Target, human PRELI domain-containing protein 2 (PRELID2): MGVSVDVHQVYKYPFEQVVASFLRKYPNPMDKNVISVKIMEEKRDESTGVIYRKRIAICQNVVPEILRKSLSTLVILCWKKVSILKVPNIQLEEESWLNPRERNMAIRSHCLTWTQYASMKEESVFRESMENPNWTEFIQRGRISITGVGFLNCVLETFASTFLRQGAQKGIRIMEMLLKEQCGAPLAE

Starting antibody Fv: VH: QVQLQESGAGLVKPSETLSLTCGVAGGSFSGYYWSWIRQPPGKGLEWIGEIYKSGFTDYNPSLKSRVTISVDTSKSQFSLKLSSVTAADTAVYYCARGLDYFLSDAFDIWGQGTLVTVSS VL: DIQMTQSPSILSASVGDRVTITCRASQSISSMLAWYQQKPGKAPTLVIYKASSLESGVPSRFSGTESGTEFTLTISSLQPDDFATYYCQQYDSFPLTFGQGTKLEIK

Co-folded model of the target and the binder:
Amino acid sequence: MGVSVDVHQVYKYPFEQVVASFLRKYPNPMDKNVISVKIMEEKRDESTGVIYRKRIAICQNVVPEILRKSLSTLVILCWKKVSILKVPNIQLEEESWLNPRERNMAIRSHCLTWTQYASMKEESVFRESMENPNWTEFIQRGRISITGVGFLNCVLETFASTFLRQGAQKGIRIMEMLLKEQCGAPLAE
Amino acid sequence: QVQLQESGAGLVKPSETLSLTCGVAGGSFSGYYWSWIRQPPGKGLEWIGEIYKSGFTDYNPSLKSRVTISVDTSKSQFSLKLSSVTAADTAVYYCARGLDYFLSDAFDIWGQGTLVTVSS
Amino acid sequence: DIQMTQSPSILSASVGDRVTITCRASQSISSMLAWYQQKPGKAPTLVIYKASSLESGVPSRFSGTESGTEFTLTISSLQPDDFATYYCQQYDSFPLTFGQGTKLEIK
């Protein structure tokens, strides 16, 4: 059984500012879990102006600490039984399609760590808000499916869902911080 | 314009491995999820699994112990292997492309399908 | 796994009729639902995605709606070409799952 996590946020800043802040989001002093980000590929389609980028991010694996601190017997048993959860770092693949002419950007991410036991993927869209062209709509959907740890799959999926929601909220706070620092107060309606 | 074509043996003996390849023509392989889906004769559809160009896979848990999906981006092809087959694995096998829209694992392009019969 | 239950299993209707096929998800799927049409001996073709978005090239007589965990495919004026089996499919979470199908027969 898999779970999904949805996020919907409106940044009260124009598309170009939001995208610029997103592209500079890592490394960021507020997000110590992101260790490094490398651009692996970048292409520009001259006919459409669309910019494709592929990045690999290395993140600190905080899952073992979170599981170890749990009071749930089932979560503790999972922590002790699955040594692959103890790897020091998590590898994430990110692809983006930035369309400056249409003022949208799509992002697709996969977790490359634990693929034998879990499928974790995410897609996001930034686009001009229908409500106000000086605002940017952000829509994100993450999907998690955990298999291969037997009857503990549901427990781990619920835990991972909670972790992803907290990570998304942290990402939004970082974006708002960067936008405020770079662009000043949010634009009024 | 984009076309998918399944190929492989149509008859497989019990306990052996079913092996199929899907060729993608007339469009980009990049940026899409690619799936295998099967339909037993006279029955409904079952999703087998998907693959991305990077090799990232996701499998139906009911089949995961027996299934391998692989990709060859240089040939614009992806493949299915299903081991230890039985008569219950007799079905029409389709390859399909996932929509390029916000984690849309809806399938906008399908191959024509190939019947694989498991029989001694 | 999210179970998708379609009704009816078989629907008989005449050309020009308004027909409705329903699909119920065993849990919330956040509009991540597709409808497919399959004619005998052919691969399925996508009709609706994201519960209500019409796929390119599909006639406007097809529409999709949702209410909670119930999803509906409507054909506003049935045409002879619409005789087929219809499947819903959720893509909210893995494994991806399909309904058992509704066979639409022309009277």

Antibody residues carry the prefix H: (heavy chain) or L: (light chain), and target residues have no prefix. Numbering runs sequentially along each chain and follows no antibody scheme. All structures and binding outcomes were predicted by a computer model of the interface, and none was measured.

The site lay mostly on the target's β-strands and was rich in charged side chains. Heavy-chain CDRs H1 and H2 covered Glu95, Arg108, His110, Ser119 and Lys121, while CDR-H3 reached Glu123 and a nonpolar patch at Val125 and Ile139. The light chain met Arg141, Arg143 and the N-terminal strand around Gly2 and Ser4. Each round edited the parent, meaning the best design up to that point, and was compared with it.

## Round 1: H:Asp58Ser

H:Asp58Ser, in CDR-H2, was predicted to impair binding and was not kept. In the parent, the aspartate made a hydrogen bond to Ser119. Serine is shorter and uncharged, so it may have been a poorer partner, but the variant could not be placed on the target reliably enough to tell.

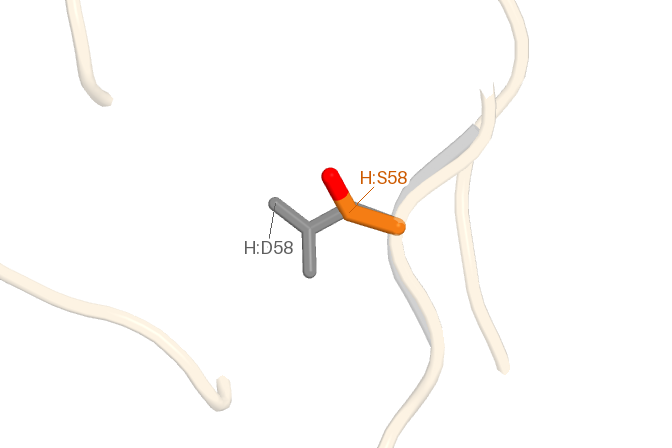
H:Asp58Ser with the old binder laid onto the new pose, the old side chain in gray and the new in orange; target residues, blue in other close-ups, were too distant to draw. Here and below, any dashes link polar atoms that lie close in one sampled model; the text follows the consensus of the predictions, so the two can differ.

## Round 2: L:Asp92Tyr

With L:Asp92Tyr in CDR-L3, the Fv was predicted to bind more weakly, and the parent stood. The aspartate had formed a salt bridge with Arg141, a hydrogen bond to Ser4 and a backbone hydrogen bond to Arg143. The variant's position was uncertain, though a bulky, neutral ring could not have replaced the salt bridge.

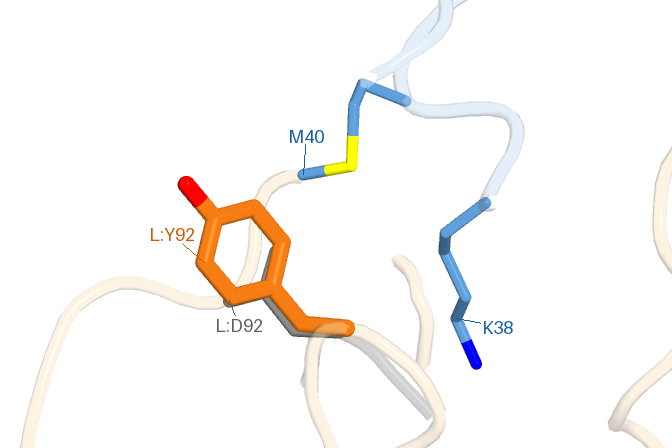
L:Asp92Tyr with target Lys38 and Met40, the old binder laid onto the new pose.

## Round 3: H:Leu103Gly

H:Leu103Gly, in CDR-H3, was predicted to improve binding and was carried forward. The leucine had rested against Glu123 and Arg141, with its backbone hydrogen-bonded to Glu123 and Arg143. The glycine made no lasting contact with the target.

The gains appeared in the light chain, where L:Ser30 formed a hydrogen bond to Asp6 and the L:Tyr91 backbone formed one to Arg141. Meanwhile, L:Asp92 lost its salt bridge with Arg141 and its backbone bond to Arg143. Removing a greasy side chain from among charged residues may have let the neighbouring loops settle more favorably.

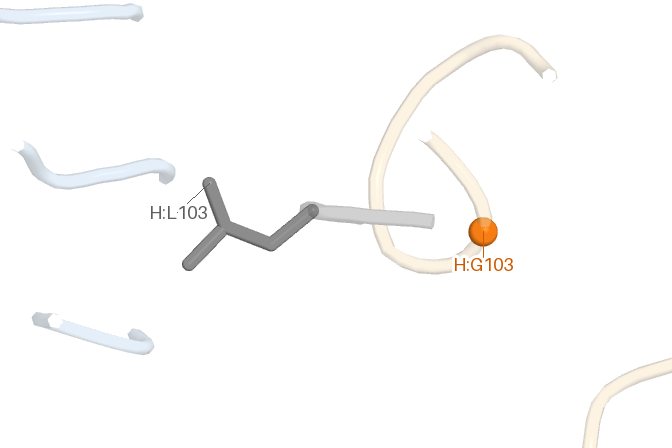
H:Leu103Gly with the old binder laid onto the new pose and no target residue near enough to draw.

## Round 4: L:Asp92Val

The L:Asp92Val variant was predicted to bind far more weakly and was dropped. In this parent, the aspartate hydrogen-bonded to Ser4 and, through its backbone, to Arg141, although it sat near the like-charged Asp6. Valine removed that repulsion, yet gave no trustworthy binding mode. Together with round 2, this suggested that a small polar side chain able to bond with Ser4 mattered even without the salt bridge.

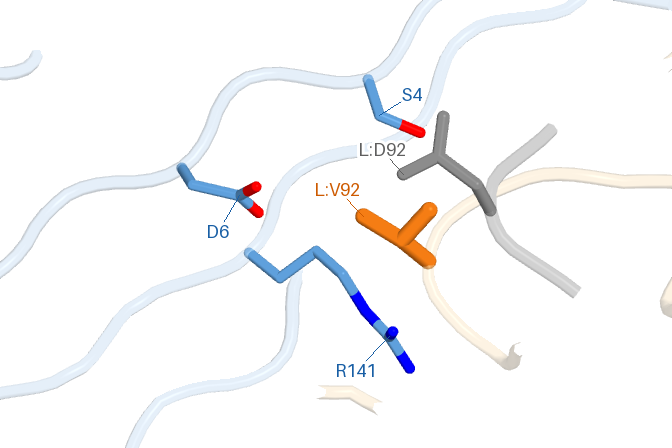
L:Asp92Val with target Ser4, Asp6 and Arg141.

## Round 5: H:Phe102Met

H:Phe102Met was predicted to impair binding severely, so the phenylalanine stayed. This CDR-H3 residue had lain across Glu123, Ser124, Val125, Ile139, Gln140 and Arg141, with a backbone hydrogen bond to Glu123. The model could not dock the methionine variant with confidence. Both residues are hydrophobic, so the patch probably needed the broad, rigid face of a ring.

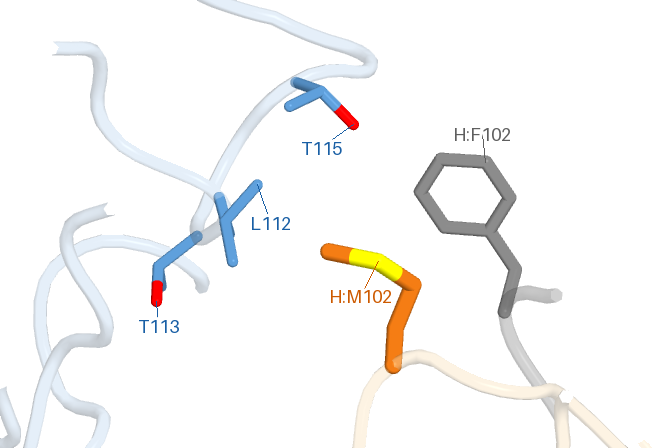
H:Phe102Met with target Leu112, Thr113 and Thr115, the old binder laid onto the new pose.

## Round 6: L:Met32Gln

Much weaker binding was predicted for L:Met32Gln in CDR-L1, and the edit was discarded. The methionine had leaned against Arg141, whereas the glutamine's contacts could not be established. Glutamine is similar in length but polar, and it may have been less suited to packing along the arginine side chain.

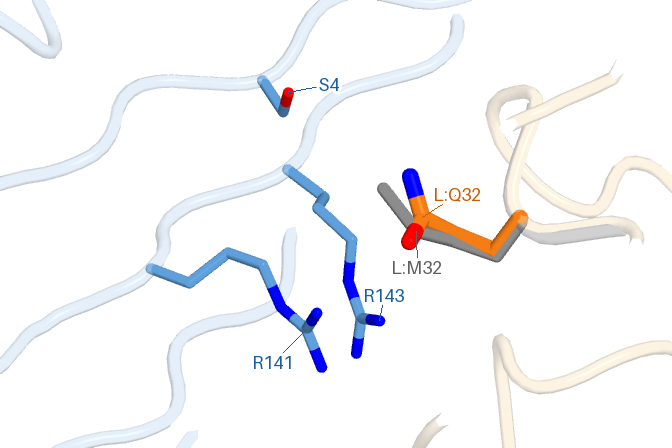
L:Met32Gln with target Ser4, Arg141 and Arg143, the old binder laid onto the new pose.

## Round 7: H:Phe56Val

H:Phe56Val, in CDR-H2, left predicted binding about the same, and the parent was retained. The phenylalanine had covered His110, Thr115, Ser119 and Lys121, while the valine only grazed His110 and Leu112.

Among other shifts, H:Lys53 gained a hydrogen bond to target Tyr52, and the backbones of H:Gly103 and H:Ser104 bonded to Glu123. H:Tyr101 moved off Ala106, and L:Tyr91 lost its backbone bond to Arg141. Either these changes offset one another or the phenyl ring had contributed little.

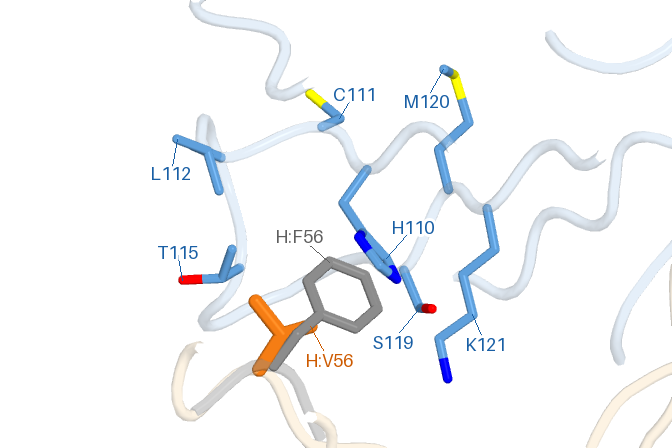
H:Phe56Val with target residues including His110, Leu112, Thr115, Ser119 and Lys121.

## Round 8: L:Met32Trp

With L:Met32Trp, the Fv was predicted to bind far more tightly, and it became the parent. The tryptophan kept the packing against Arg141 and added a hydrogen bond to Asp6. An indole offers a flat aromatic face to an arginine and an NH to a carboxylate, which plausibly explained its advantage over both methionine and glutamine.

CDR-H3 also gained backbone hydrogen bonds, from H:Tyr101 to Arg108 and from H:Gly103 and H:Ser104 to Glu123. L:Asp92 gave up its backbone bond to Arg141.

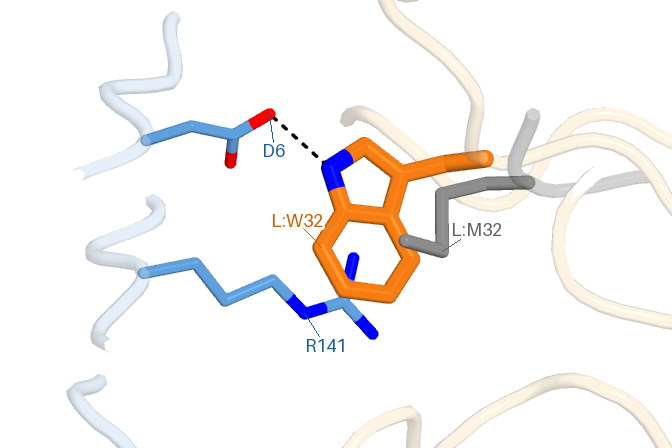
L:Met32Trp with target Asp6 and Arg141.

## Round 9: L:Phe94Ser

L:Phe94Ser, in CDR-L3, made no appreciable difference to predicted binding and was not adopted. The serine preserved the backbone-to-backbone hydrogen bond with Gly2 but lost the ring's packing against Lys121 and Arg143.

Nearby, H:Glu50 gained a salt bridge with Arg143 and the H:Thr57 backbone bonded to Ser119, while H:Asp58 lost its links to Ser119 and Lys121. The retained backbone bond and this exchange of polar partners may have made the ring dispensable.

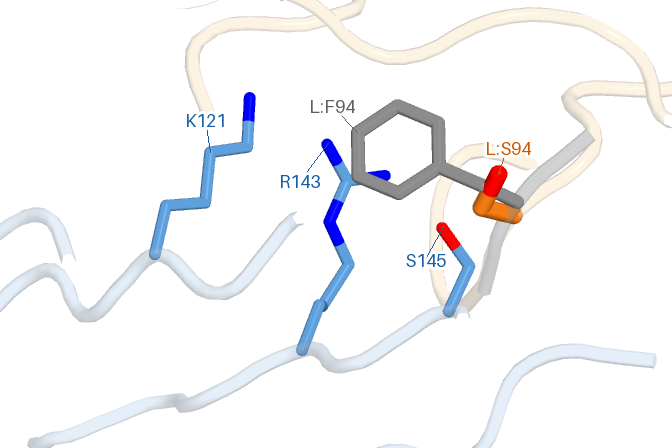
L:Phe94Ser with target Lys121, Arg143 and Ser145.

## Round 10: L:Tyr91Arg

L:Tyr91Arg was predicted to impair binding greatly and was rejected. This CDR-L3 tyrosine had bonded to Arg141 and Arg143 through its backbone, which arginine could in principle also do, so the contacts alone did not explain the result. No dependable complex emerged for the variant. A positive charge near these target arginines may have been repelled, or the ring may have supported the loop's shape.

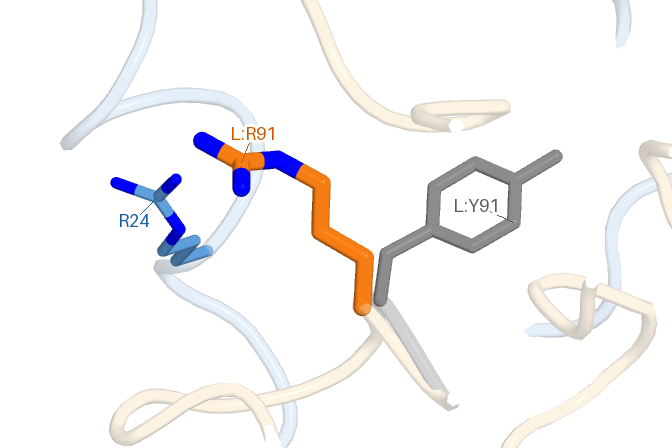
L:Tyr91Arg with target Arg24, the old binder laid onto the new pose.

## Round 11: L:Trp32Gln and L:Phe94Trp

The Fv carrying both L:Trp32Gln and L:Phe94Trp was predicted to bind far more weakly, and neither edit was kept. In the parent, L:Trp32 engaged Asp6 and Arg141, while L:Phe94 contacted Gly2, Lys121 and Arg143. Where the variant sat remained unresolved. Round 6 made the glutamine a likely contributor, but the effect of L:Trp94 could not be separated from it.

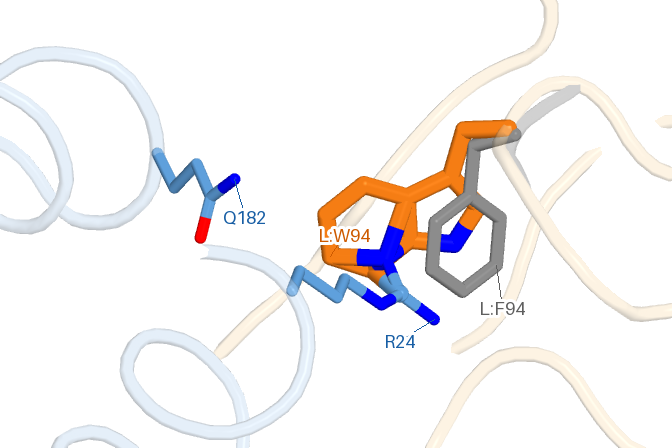
L:Phe94Trp with target Arg24 and Gln182, the old binder laid onto the new pose.

## Round 12: H:Phe56Tyr and L:Phe94Tyr

Together, H:Phe56Tyr and L:Phe94Tyr were predicted to improve binding slightly, and both passed into the parent. H:Tyr56 kept the old ring's contacts, extended them to Cys111 and Leu112, and hydrogen-bonded to the backbones of Cys111 and Met120. L:Tyr94 retained its packing and the Gly2 backbone bond, and added hydrogen bonds to Lys121 and Arg143.

Each new hydroxyl apparently found polar partners without displacing its ring. Neither edit was tried alone, so the small gain belonged to the pair.

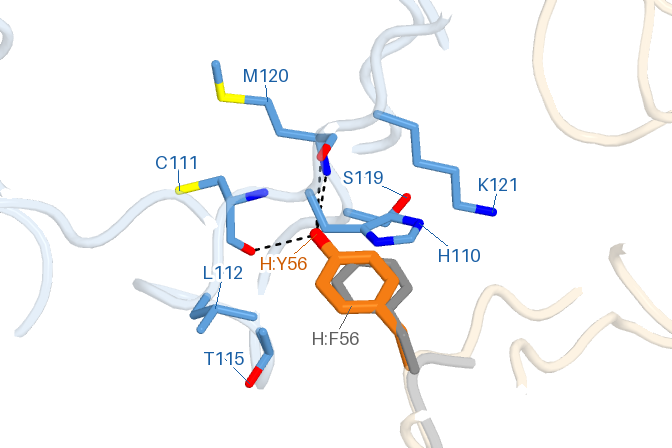
H:Phe56Tyr with target residues including His110, Cys111, Leu112, Met120 and Lys121.

## Round 13: H:Ser54Tyr

H:Ser54Tyr, in CDR-H2, was predicted to impair binding sharply, leaving the parent unchanged. The serine had just brushed Glu93, and the tyrosine found no stable partner. H:Tyr56 lost its contacts with Cys111 and Thr115. H:Lys53 gained a salt bridge with Glu93 but approached the like-charged target Lys54, and H:Tyr52 gained a hydrogen bond to Arg108. The larger residue may have shifted the loop, although these mixed changes did not fully explain so large a loss.

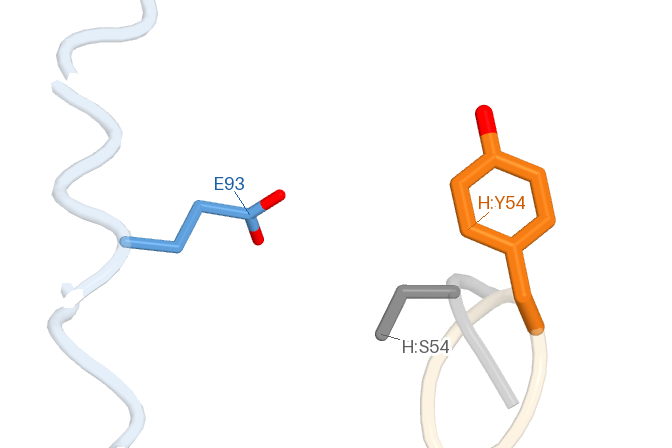
H:Ser54Tyr with target Glu93.

## Round 14: H:Tyr33Asp

The CDR-H1 variant H:Tyr33Asp was predicted to bind more weakly and was set aside. The tyrosine had nestled against Arg108, His110 and Lys121 and hydrogen-bonded to His110. The aspartate instead formed salt bridges with Arg108 and Lys121, while H:Tyr56 and H:Asp58 lost some packing. Charge pairing apparently did not repay the loss of the ring, perhaps because stripping water from a carboxylate is costly.

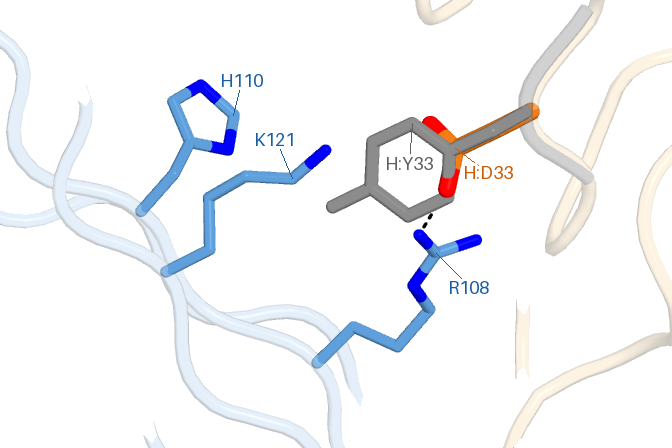
H:Tyr33Asp with target Arg108, His110 and Lys121.

## Final design

The best design was that of round 12, carrying H:Phe56Tyr, H:Leu103Gly, L:Met32Trp and L:Phe94Tyr. It was predicted to bind far more tightly than the start, with a confidently modelled interface.

Final Fv: VH: QVQLQESGAGLVKPSETLSLTCGVAGGSFSGYYWSWIRQPPGKGLEWIGEIYKSGYTDYNPSLKSRVTISVDTSKSQFSLKLSSVTAADTAVYYCARGLDYFGSDAFDIWGQGTLVTVSS VL: DIQMTQSPSILSASVGDRVTITCRASQSISSWLAWYQQKPGKAPTLVIYKASSLESGVPSRFSGTESGTEFTLTISSLQPDDFATYYCQQYDSYPLTFGQGTKLEIK

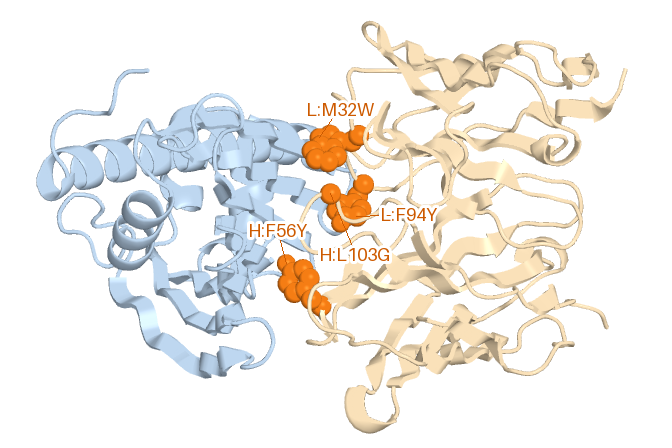
The whole final complex, with the target in pale blue, the binder in pale orange and the side chains that differ from the start as orange spheres.

## What the predictions favored

On this charged surface, the predictions favored aromatic side chains at the main contacts: H:Tyr33 against Arg108, His110 and Lys121, H:Phe102 over Val125 and Ile139, and L:Trp32 at Arg141 and Asp6. They also preferred tyrosine at L:91, aspartates at H:58 and L:92 facing the target's serines, and glycine over leucine at H:103. H:56 and L:94 each tolerated a smaller residue, with a slight edge for tyrosine at both together.

The changes to avoid were bulk at H:54, positive charge at L:91, glutamine at L:32, and a nonpolar or bulky residue at L:92. The predictions also went against trading the ring at H:102 for a flexible chain, or the ring at H:33 for a carboxylate, even one that formed new salt bridges.